Minibinder variants against a Bacteroidales phosphodiesterase

The target is a phosphodiesterase from Bacteroidales, possibly a single domain of it: MEIIAHRGFWNKESEKNTLTAIKRAIDNGYGFETDYRDNNGTIVISHNMPLGNEPTAEEIFRLYRDSGTESTLALNIKADGLQELLKDMLNTYQIKKYFLFDMSIPDTIDYILDNMNIATRHSEYEKEFPFYSQSSYVWMDCFKSEWISWGNLEEHLKSGKKVCIVSPELHRRPYKEVWNKYASFNHANLMLCTDFPMEADFFFNK

The starting binder is: MNKLTKLLIDVGPKAFRDNYEERHDFFALLEDKNWEEAAEYGIKALKEVIEDEEEVEEYEKELKEALEEVKKQ

Backbone model:
Amino acid sequence: MEIIAHRGFWNKESEKNTLTAIKRAIDNGYGFETDYRDNNGTIVISHNMPLGNEPTAEEIFRLYRDSGTESTLALNIKADGLQELLKDMLNTYQIKKYFLFDMSIPDTIDYILDNMNIATRHSEYEKEFPFYSQSSYVWMDCFKSEWISWGNLEEHLKSGKKVCIVSPELHRRPYKEVWNKYASFNHANLMLCTDFPMEADFFFNK
Amino acid sequence: MNKLTKLLIDVGPKAFRDNYEERHDFFALLEDKNWEEAAEYGIKALKEVIEDEEEVEEYEKELKEALEEVKKQ
């Protein structure tokens, strides 16, 4: 199970989506998920509207390249129109093991035309997977209930997709019994995005 | 997963809750297989956050028994 640190590996709320939390995730061998927005013609890392002191996407990508990590970078896209800048920076920093997700349908078209790695979504609300043939990844997101089974996850894997599961605590639900179910899931292309990356790595991989 | 590690995985979130730095230090002890140190640290923290002394005593008893089982292997 590849562990994806949700907003990095943070020790407190103020570290979420910071260079400190990202570096800690990399140093522990985790992938990471961060949130991308525009700010005055640049791309910054923020879940919410930027305040002007956020890390830049370039700082994150430089950290990734300089570390030599081969862990997955998950890019949560929070604003339209980032394609050209992200494509240029990902190429400049030679980042190959990544996927972009949460784009609007119209915004996704340009990512596809640029041959970038994208994820389609699978959730209670998203049962017809837009751009499925063009998506290398699937983001499986249980908004309300624990509906993921090996059967429905395996269908994506057999289709040649890499799959990232959203851990229940990202939606403020209990996760221990759900992780017990997922512990029987074994595939090289399976990932878990979690707020508790060290705990998950111990649970699934140790 | 053996009984000891199952108990410690249960203890960690209960003992440390939103004290994430201490919670991560606890799981680092598990990764290093420092089982006795992890159990001691977890129980000390449980005593500070759980008022039900019988619940804490049950965790202490179960962890002691599980630690002895691992030592016999």
């Amino acid at each position: 199970m590849e562990i994806i640190a949700h907003r990095g590996f943070w020790n407190k709320e103020s570290e979420k989506n910071t260079l400190t939390a990202i570096k800690r995730a990399i140093d522990n061998g985790y992938g990471f998920e961060t949130d991308y927005r525009d700010n005055n013609g640049t791309i910054v890392i923020s879940h919410n509207m930027p305040l002007g002191n956020e890390p830049t996407a370039e700082e994150i990508f430089r950290l990734y390249r300089d570390s030599g990590t081969e862990s997955t970078l998950a890019l949560n896209i929070k604003a339209d129109g980032l394609q050209e800048l992200l494509k240029d920076m990902l190429n400049t920093y030679q980042i190959k093991k990544y996927f972009l997700f949460d784009m609007s349908i119209p915004d996704t078209i340009d990512y596809i035309l640029d041959n970038m790695n994208i994820a389609t979504r699978h959730s209670e609300y998203e049962k017809e997977f837009p751009f499925y043939s063009q998506s290398s990844y699937v983001w499986m997101d249980c908004f309300k209930s624990e509906w993921i089974s090996w059967g429905n996850l395996e269908e994506h894997l057999k289709s040649g997709k890499k799959v990232c599961i959203v851990s229940p605590e990202l939606h403020r639900r209990p996760y221990k019994e759900v992780w017990n179910k997922y512990a029987s899931f074994n595939h090289a292309n399976l990932m878990l995005c979690t707020d508790f990356p060290m705990e998950a790595d111990f649970f699934f991989n140790k | 997963m053996n009984k000891l590690t199952k108990l410690l995985i249960d203890v960690g979130p209960k003992a440390f809750r939103d004290n994430y730095e201490e919670r991560h230090d606890f799981f680092a002890l598990l990764e290093d297989k420092n089982w006795e140190e992890a159990a001691e640290y977890g129980i000390k923290a449980l005593k500070e956050v759980i008022e039900d002394e019988e619940e804490v005593e049950e965790y202490e008893k179960e962890l002691k028994e599980a630690l002895e089982e691992v030592k016999k292997q």

All structures and binding changes here are computed rather than measured, and reflect how a predictive model judges each variant's interface.

1. R23→T/F27→Y comes out far behind the starting design, our first reference, in the prediction. On binder helix 2, R23 hydrogen-bonds to target Y175, lies against F196 and forms a salt bridge with E199, while binder F27 covers target M198 and E199. The variant cannot be placed reliably on the target. Threonine lacks arginine's reach and charge, a plausible cause, though the added hydroxyl at 27 may contribute.

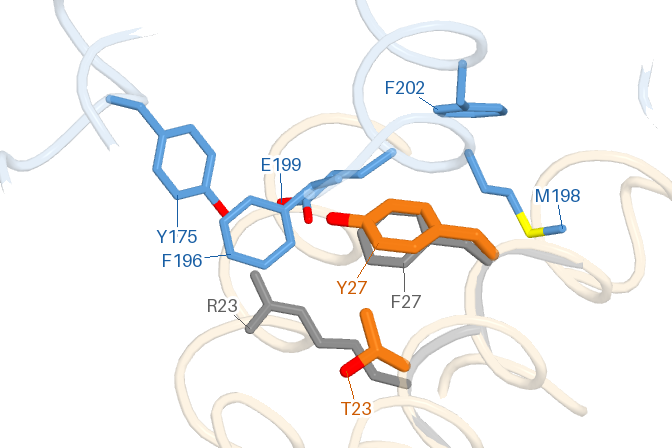
R23→T/F27→Y laid onto the reference pose, with old side chains gray, new ones orange, and target residues, including Y175, M198 and E199, blue. Each close-up shows one of several predicted models, with close polar atoms joined by dashes; the text follows the consensus of the predictions, so the two can differ.

2. With Y20→M/R23→K/L30→R/E31→N, the binder falls far behind in the prediction. In the reference, binder Y20 rests on target W10, N11 and F196, binder L30 meets target F202, and binder E31 pairs with target K206. No dependable pose remains. Keeping a positive charge at 23 is not enough in this combination, which also removes a ring and puts charge at a hydrophobic contact.

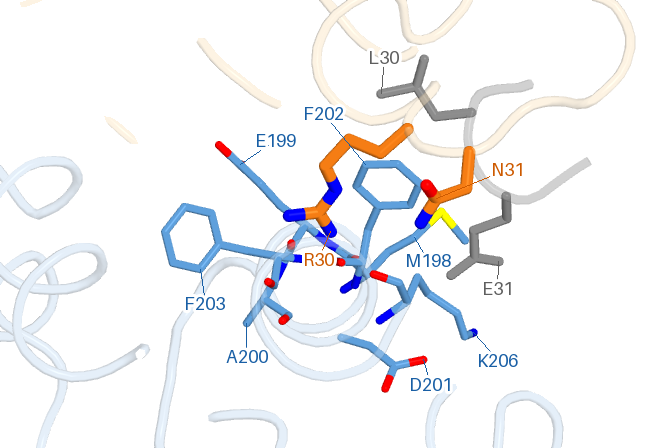
L30→R/E31→N overlaid on the reference pose, near target D201, F202 and K206.

3. I50→S comes out ahead in the prediction and becomes the reference. Position 50 lies in a binder loop, where neither isoleucine nor serine makes a lasting contact with the target. A small polar residue often suits a loop, but the contacts do not explain this gain.

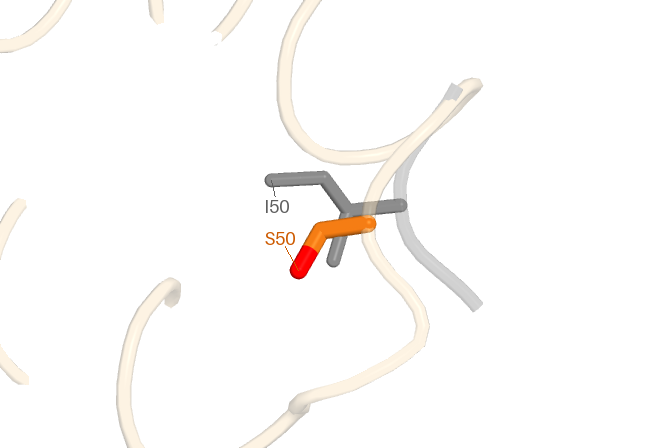
I50→S, with no target residue near enough to draw.

4. The prediction puts T5→E/E31→K ahead, and both edits are carried forward. On helix 1, T5 only grazes target F202, whereas glutamate lies against it and forms a salt bridge with target K206. Binder position 31 gives up its own bridge to K206, and the lysine just brushes target N28, Y30, D201 and F202. The pair probably helps by keeping a partner for K206 while removing a negative charge beside D201.

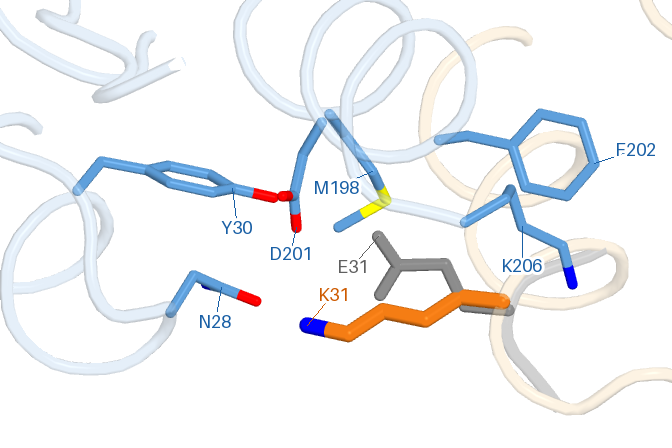
E31→K among target N28, Y30, D201, F202 and K206.

5. E37→K comes out about level in the prediction, so the reference stands. This helix 3 position has no persistent target contact with either side chain, which fits its indifference to a charge reversal.

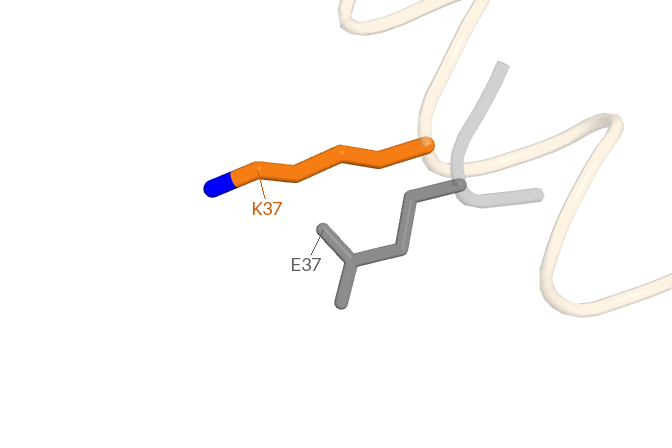
E37→K, with no target residue within drawing range.

6. D18→G/Y20→Q lands behind the reference in the prediction. Glutamine keeps the tyrosine's contacts with target W10, N11 and F196 and adds a hydrogen bond to the backbone of target D195. Binder loop position 18 stays off the interface. The cost could come from losing the broad aromatic face or from a glycine loosening the loop, and this variant cannot separate them.

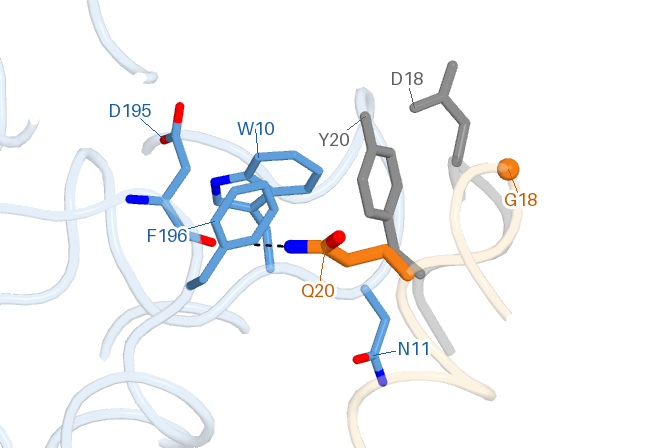
D18→G/Y20→Q with target W10, N11, D195 and F196.

7. P13→A/Y20→Q/F26→Y/N34→K ends up far behind in the prediction. Binder Q20 again reaches the target D195 backbone, position 13 still skims target Y175 and E199, and positions 26 and 34 make no steady target contact. Elsewhere, binder K31 gains contact with target M198 and binder I9 loses target F203. These modest shifts hardly explain so large a drop, and altered packing within the binder is only a guess.

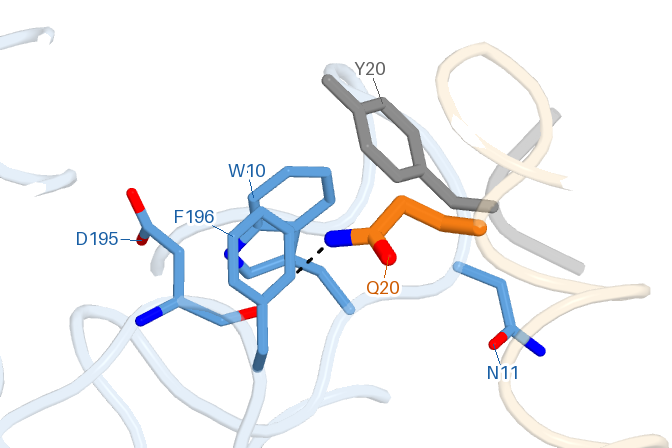
Y20→Q beside target W10, N11, D195 and F196.

8. For V56→T, the prediction is essentially unchanged, and the edit is not kept. The site is on binder helix 4, and neither valine nor the similarly shaped, more polar threonine engages the target.

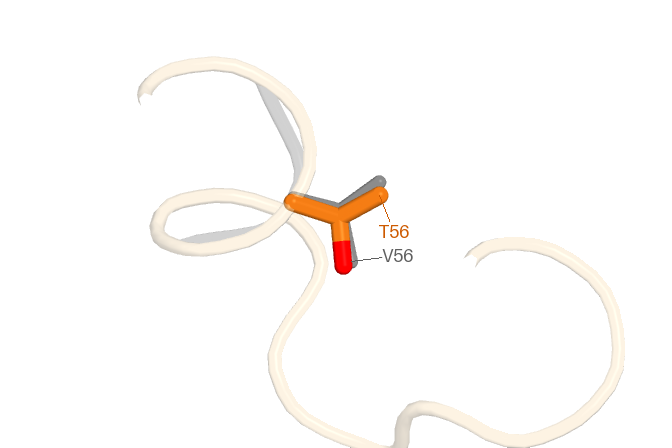
V56→T, with no target residue close enough to show.

9. I9→A/H24→S runs about even with the reference in the prediction and is set aside. Binder I9 lies on target F202 and F203 and has a backbone hydrogen bond to K176, while alanine only grazes K176 and F202. Binder S24 preserves histidine's contact with target F9 and its hydrogen bond to N11. Binder M1 and F27 also pick up target F202, which may compensate for the smaller side chains.

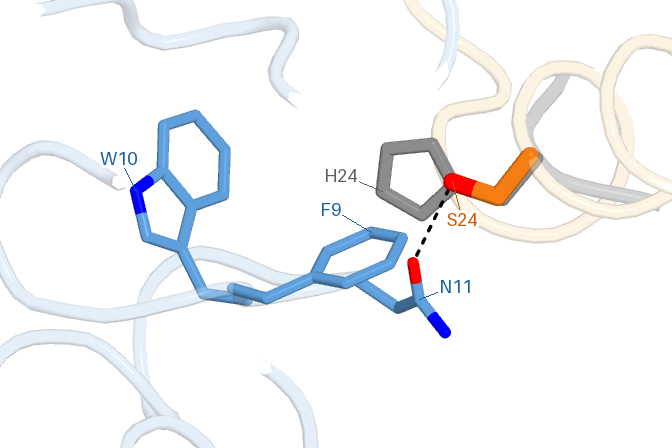
H24→S next to target F9, W10 and N11.

10. The variant I9→L/E21→N/R23→F/A28→V comes out far behind in the prediction. Its placement is too uncertain to assign contacts. In the reference, binder E21 leans on target N11 and binder A28 lightly touches target M198. Phenylalanine at 23 cannot reproduce arginine's polar bonds to target Y175 and E199, making it a likely suspect, but the reshaped side chains at 9, 21 and 28 could also matter.

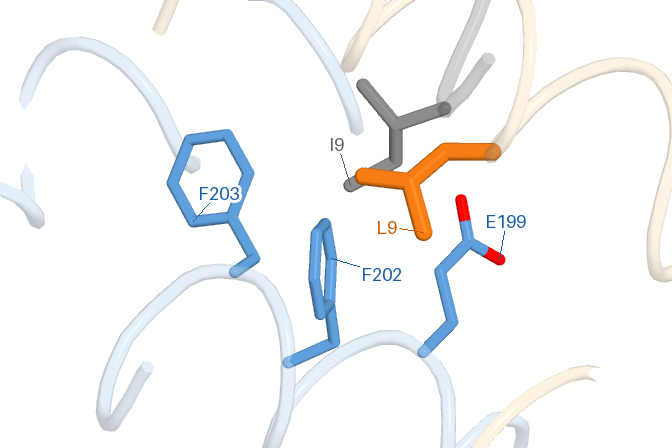
I9→L with target E199, F202 and F203.

11. L30→F falls behind in the prediction. Both side chains reach from helix 2 to target F202, so the contact partner is the same. Since this is a single edit, I infer a matter of fit, with leucine sitting against that ring better than a larger, more rigid phenylalanine does.

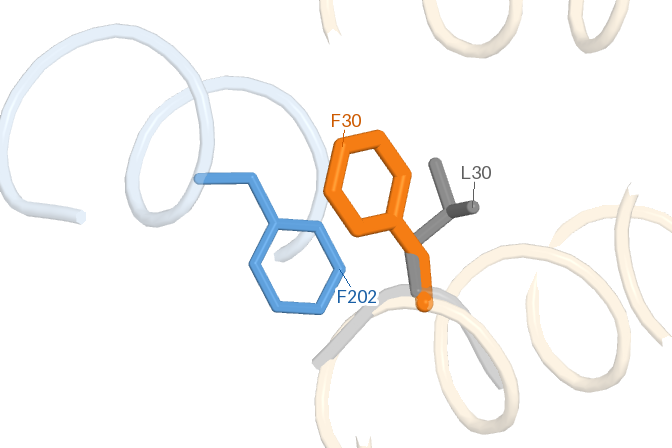
L30→F beside target F202.

12. The prediction places H24→L/K31→E far behind. There is no trustworthy pose to inspect. Leucine cannot make the side-chain hydrogen bond to target N11 that histidine and serine can both offer. Glutamate at 31 was tolerated in the starting design, but it brings negative charge back toward target D201, now in a binder that also carries E5. Either edit could be responsible.

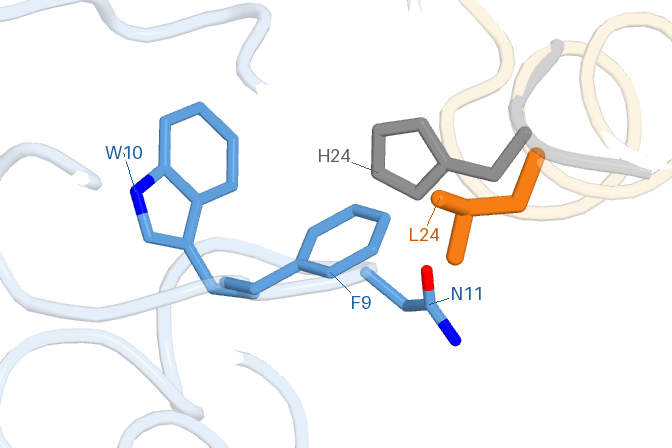
H24→L superimposed on the reference pose, with target F9, W10 and N11.

13. E21→Y drops far behind in the prediction. The glutamate on helix 2 rests against target N11, and this one replacement leaves the binder without a well-defined position. A bulky ring may fit poorly beside that target loop, although the single original contact does not account for the size of the loss.

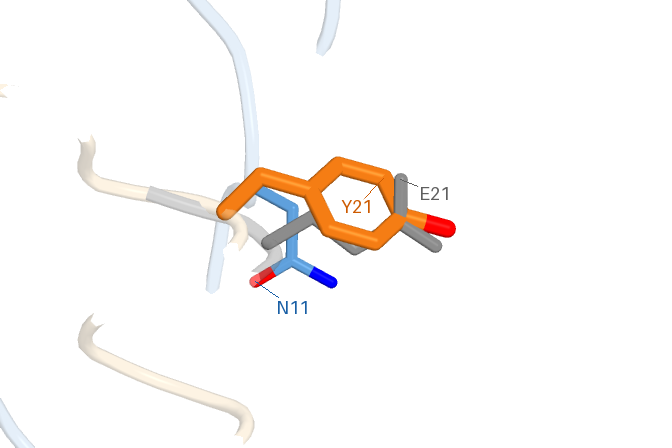
E21→Y next to target N11.

14. E5→I/P13→K/R23→L/W35→N trails far behind the reference in the prediction. No reliable pose emerges. The edits remove the charges that pair binder E5 with target K206 and binder R23 with target E199, along with the helix 3 tryptophan that lies on target F202. Lysine also replaces a proline near target Y175. With so much changed, no one edit can take the blame.

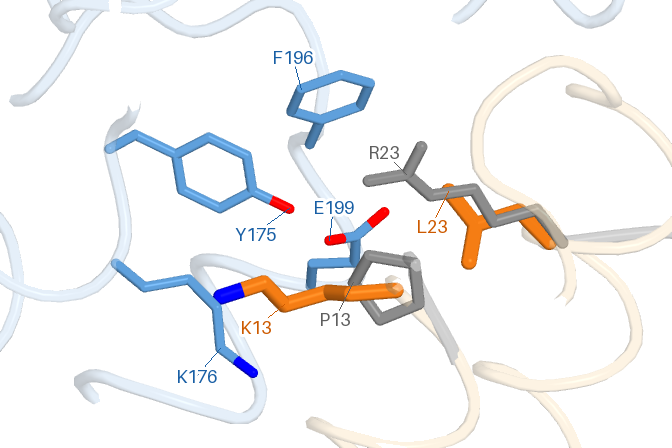
P13→K/R23→L laid onto the reference pose, with target Y175, K176, F196 and E199.

15. With K6→E/Y20→V, the design comes out far behind in the prediction. Valine still touches target W10 and N11 but loses F196, which both tyrosine and glutamine reach. That suggests binder position 20 needs length, and valine is also a poor helix former. Binder position 6 has no steady target contact either way, though its charge reversal could act indirectly.

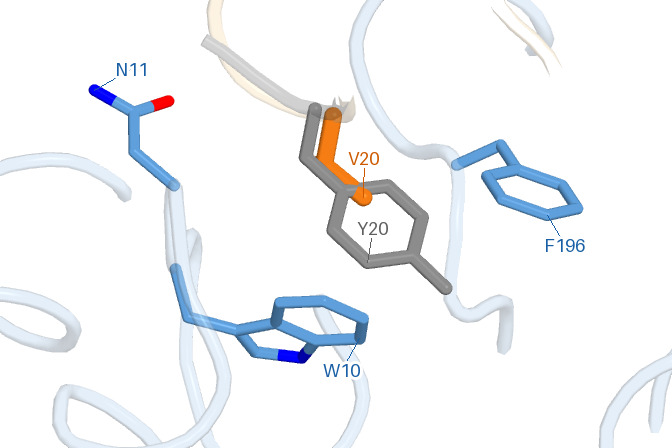
Y20→V with target W10, N11 and F196.

16. E5→Q/D10→W/E21→A/R23→Y finishes far behind in the prediction. In the reference, binder E5, D10 and R23 form salt bridges with target K206, K176 and E199 respectively. The variant neutralizes all of these binder residues and trims the side chain at 21 that meets target N11. Together, those losses plausibly explain why it finds no convincing pose.

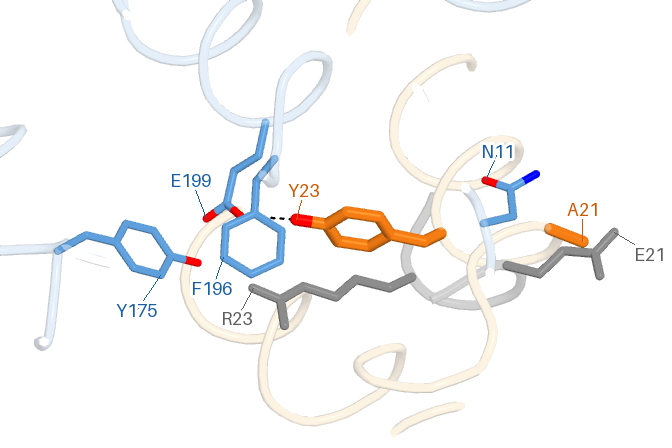
E21→A/R23→Y with target N11, Y175, F196 and E199.

17. I9→S/Y20→Q/K31→M/K33→E moves ahead in the prediction and becomes the reference. Binder S9 loses target F203 but keeps F202 and adds a hydrogen bond to K176 alongside the backbone one. Binder Q20 bonds to the target D195 backbone, M31 settles on target M198 and F202, and loop position 33, previously uninvolved, forms a salt bridge with target K206. Binder M1 and F27 gain F202, while D10 loses its bridge to K176. Since Y20→Q also appears in two losing variants, the hydrophobic M31 and acidic E33 are appealing explanations, but neither is isolated.

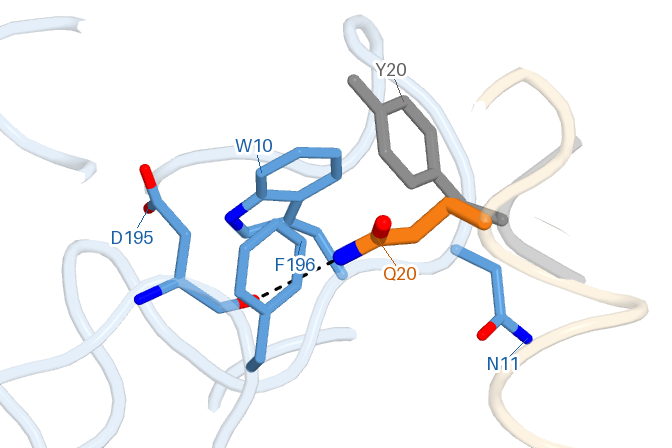
Y20→Q among target W10, N11, D195 and F196.

18. S9→F comes out roughly level in the prediction, so serine stays. The phenylalanine keeps the backbone hydrogen bond to target K176 and spreads over target K176, W179, E199, F202 and F203, and binder D10 regains its salt bridge. Loss of serine's extra hydrogen bond may offset these gains. More contact here does not bring stronger predicted binding.

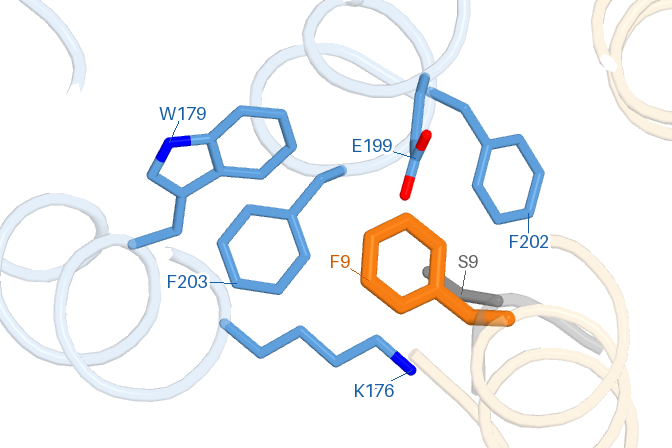
S9→F with target K176, W179, E199, F202 and F203.

The best design is variant 17, which comes out far ahead of the start in the prediction and carries T5→E/I9→S/Y20→Q/E31→M/K33→E/I50→S: MNKLEKLLSDVGPKAFRDNQEERHDFFALLMDENWEEAAEYGIKALKEVSEDEEEVEEYEKELKEALEEVKKQ

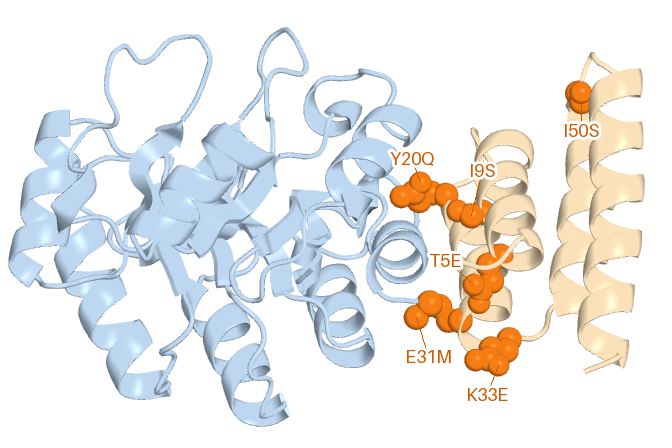
The final complex, with the target pale blue, the binder pale orange, and side chains that differ from the start as orange spheres.

The predictions favor a binder whose helix 2 spans two patches on the target, the F9 to N11 loop and the stretch from F196 to F202. Facing the loop, they favor a long side chain at binder position 20, tyrosine or glutamine, with glutamate at 21 and a hydrogen-bonding residue, histidine or serine, at 24. Binder R23 links target Y175, F196 and E199. Every variant that replaces it falls far behind, although always with other edits present.

Around target M198 and F202, the favored surface is hydrophobic, supplied by binder F27, L30 and M31 with help from M1 and W35. At its edge, the favored designs offer target K206 an acidic partner from position 5 or 33 and avoid an acid at 31, beside target D201. Binder position 9 is permissive, accepting small or large side chains near target K176.

The clearest things to avoid, each shown by a single edit, are tyrosine at 21 and phenylalanine at 30. On the less direct evidence of combined edits, the predictions also disfavor a short branched residue at 20, leucine at 24 and the loss of arginine at 23.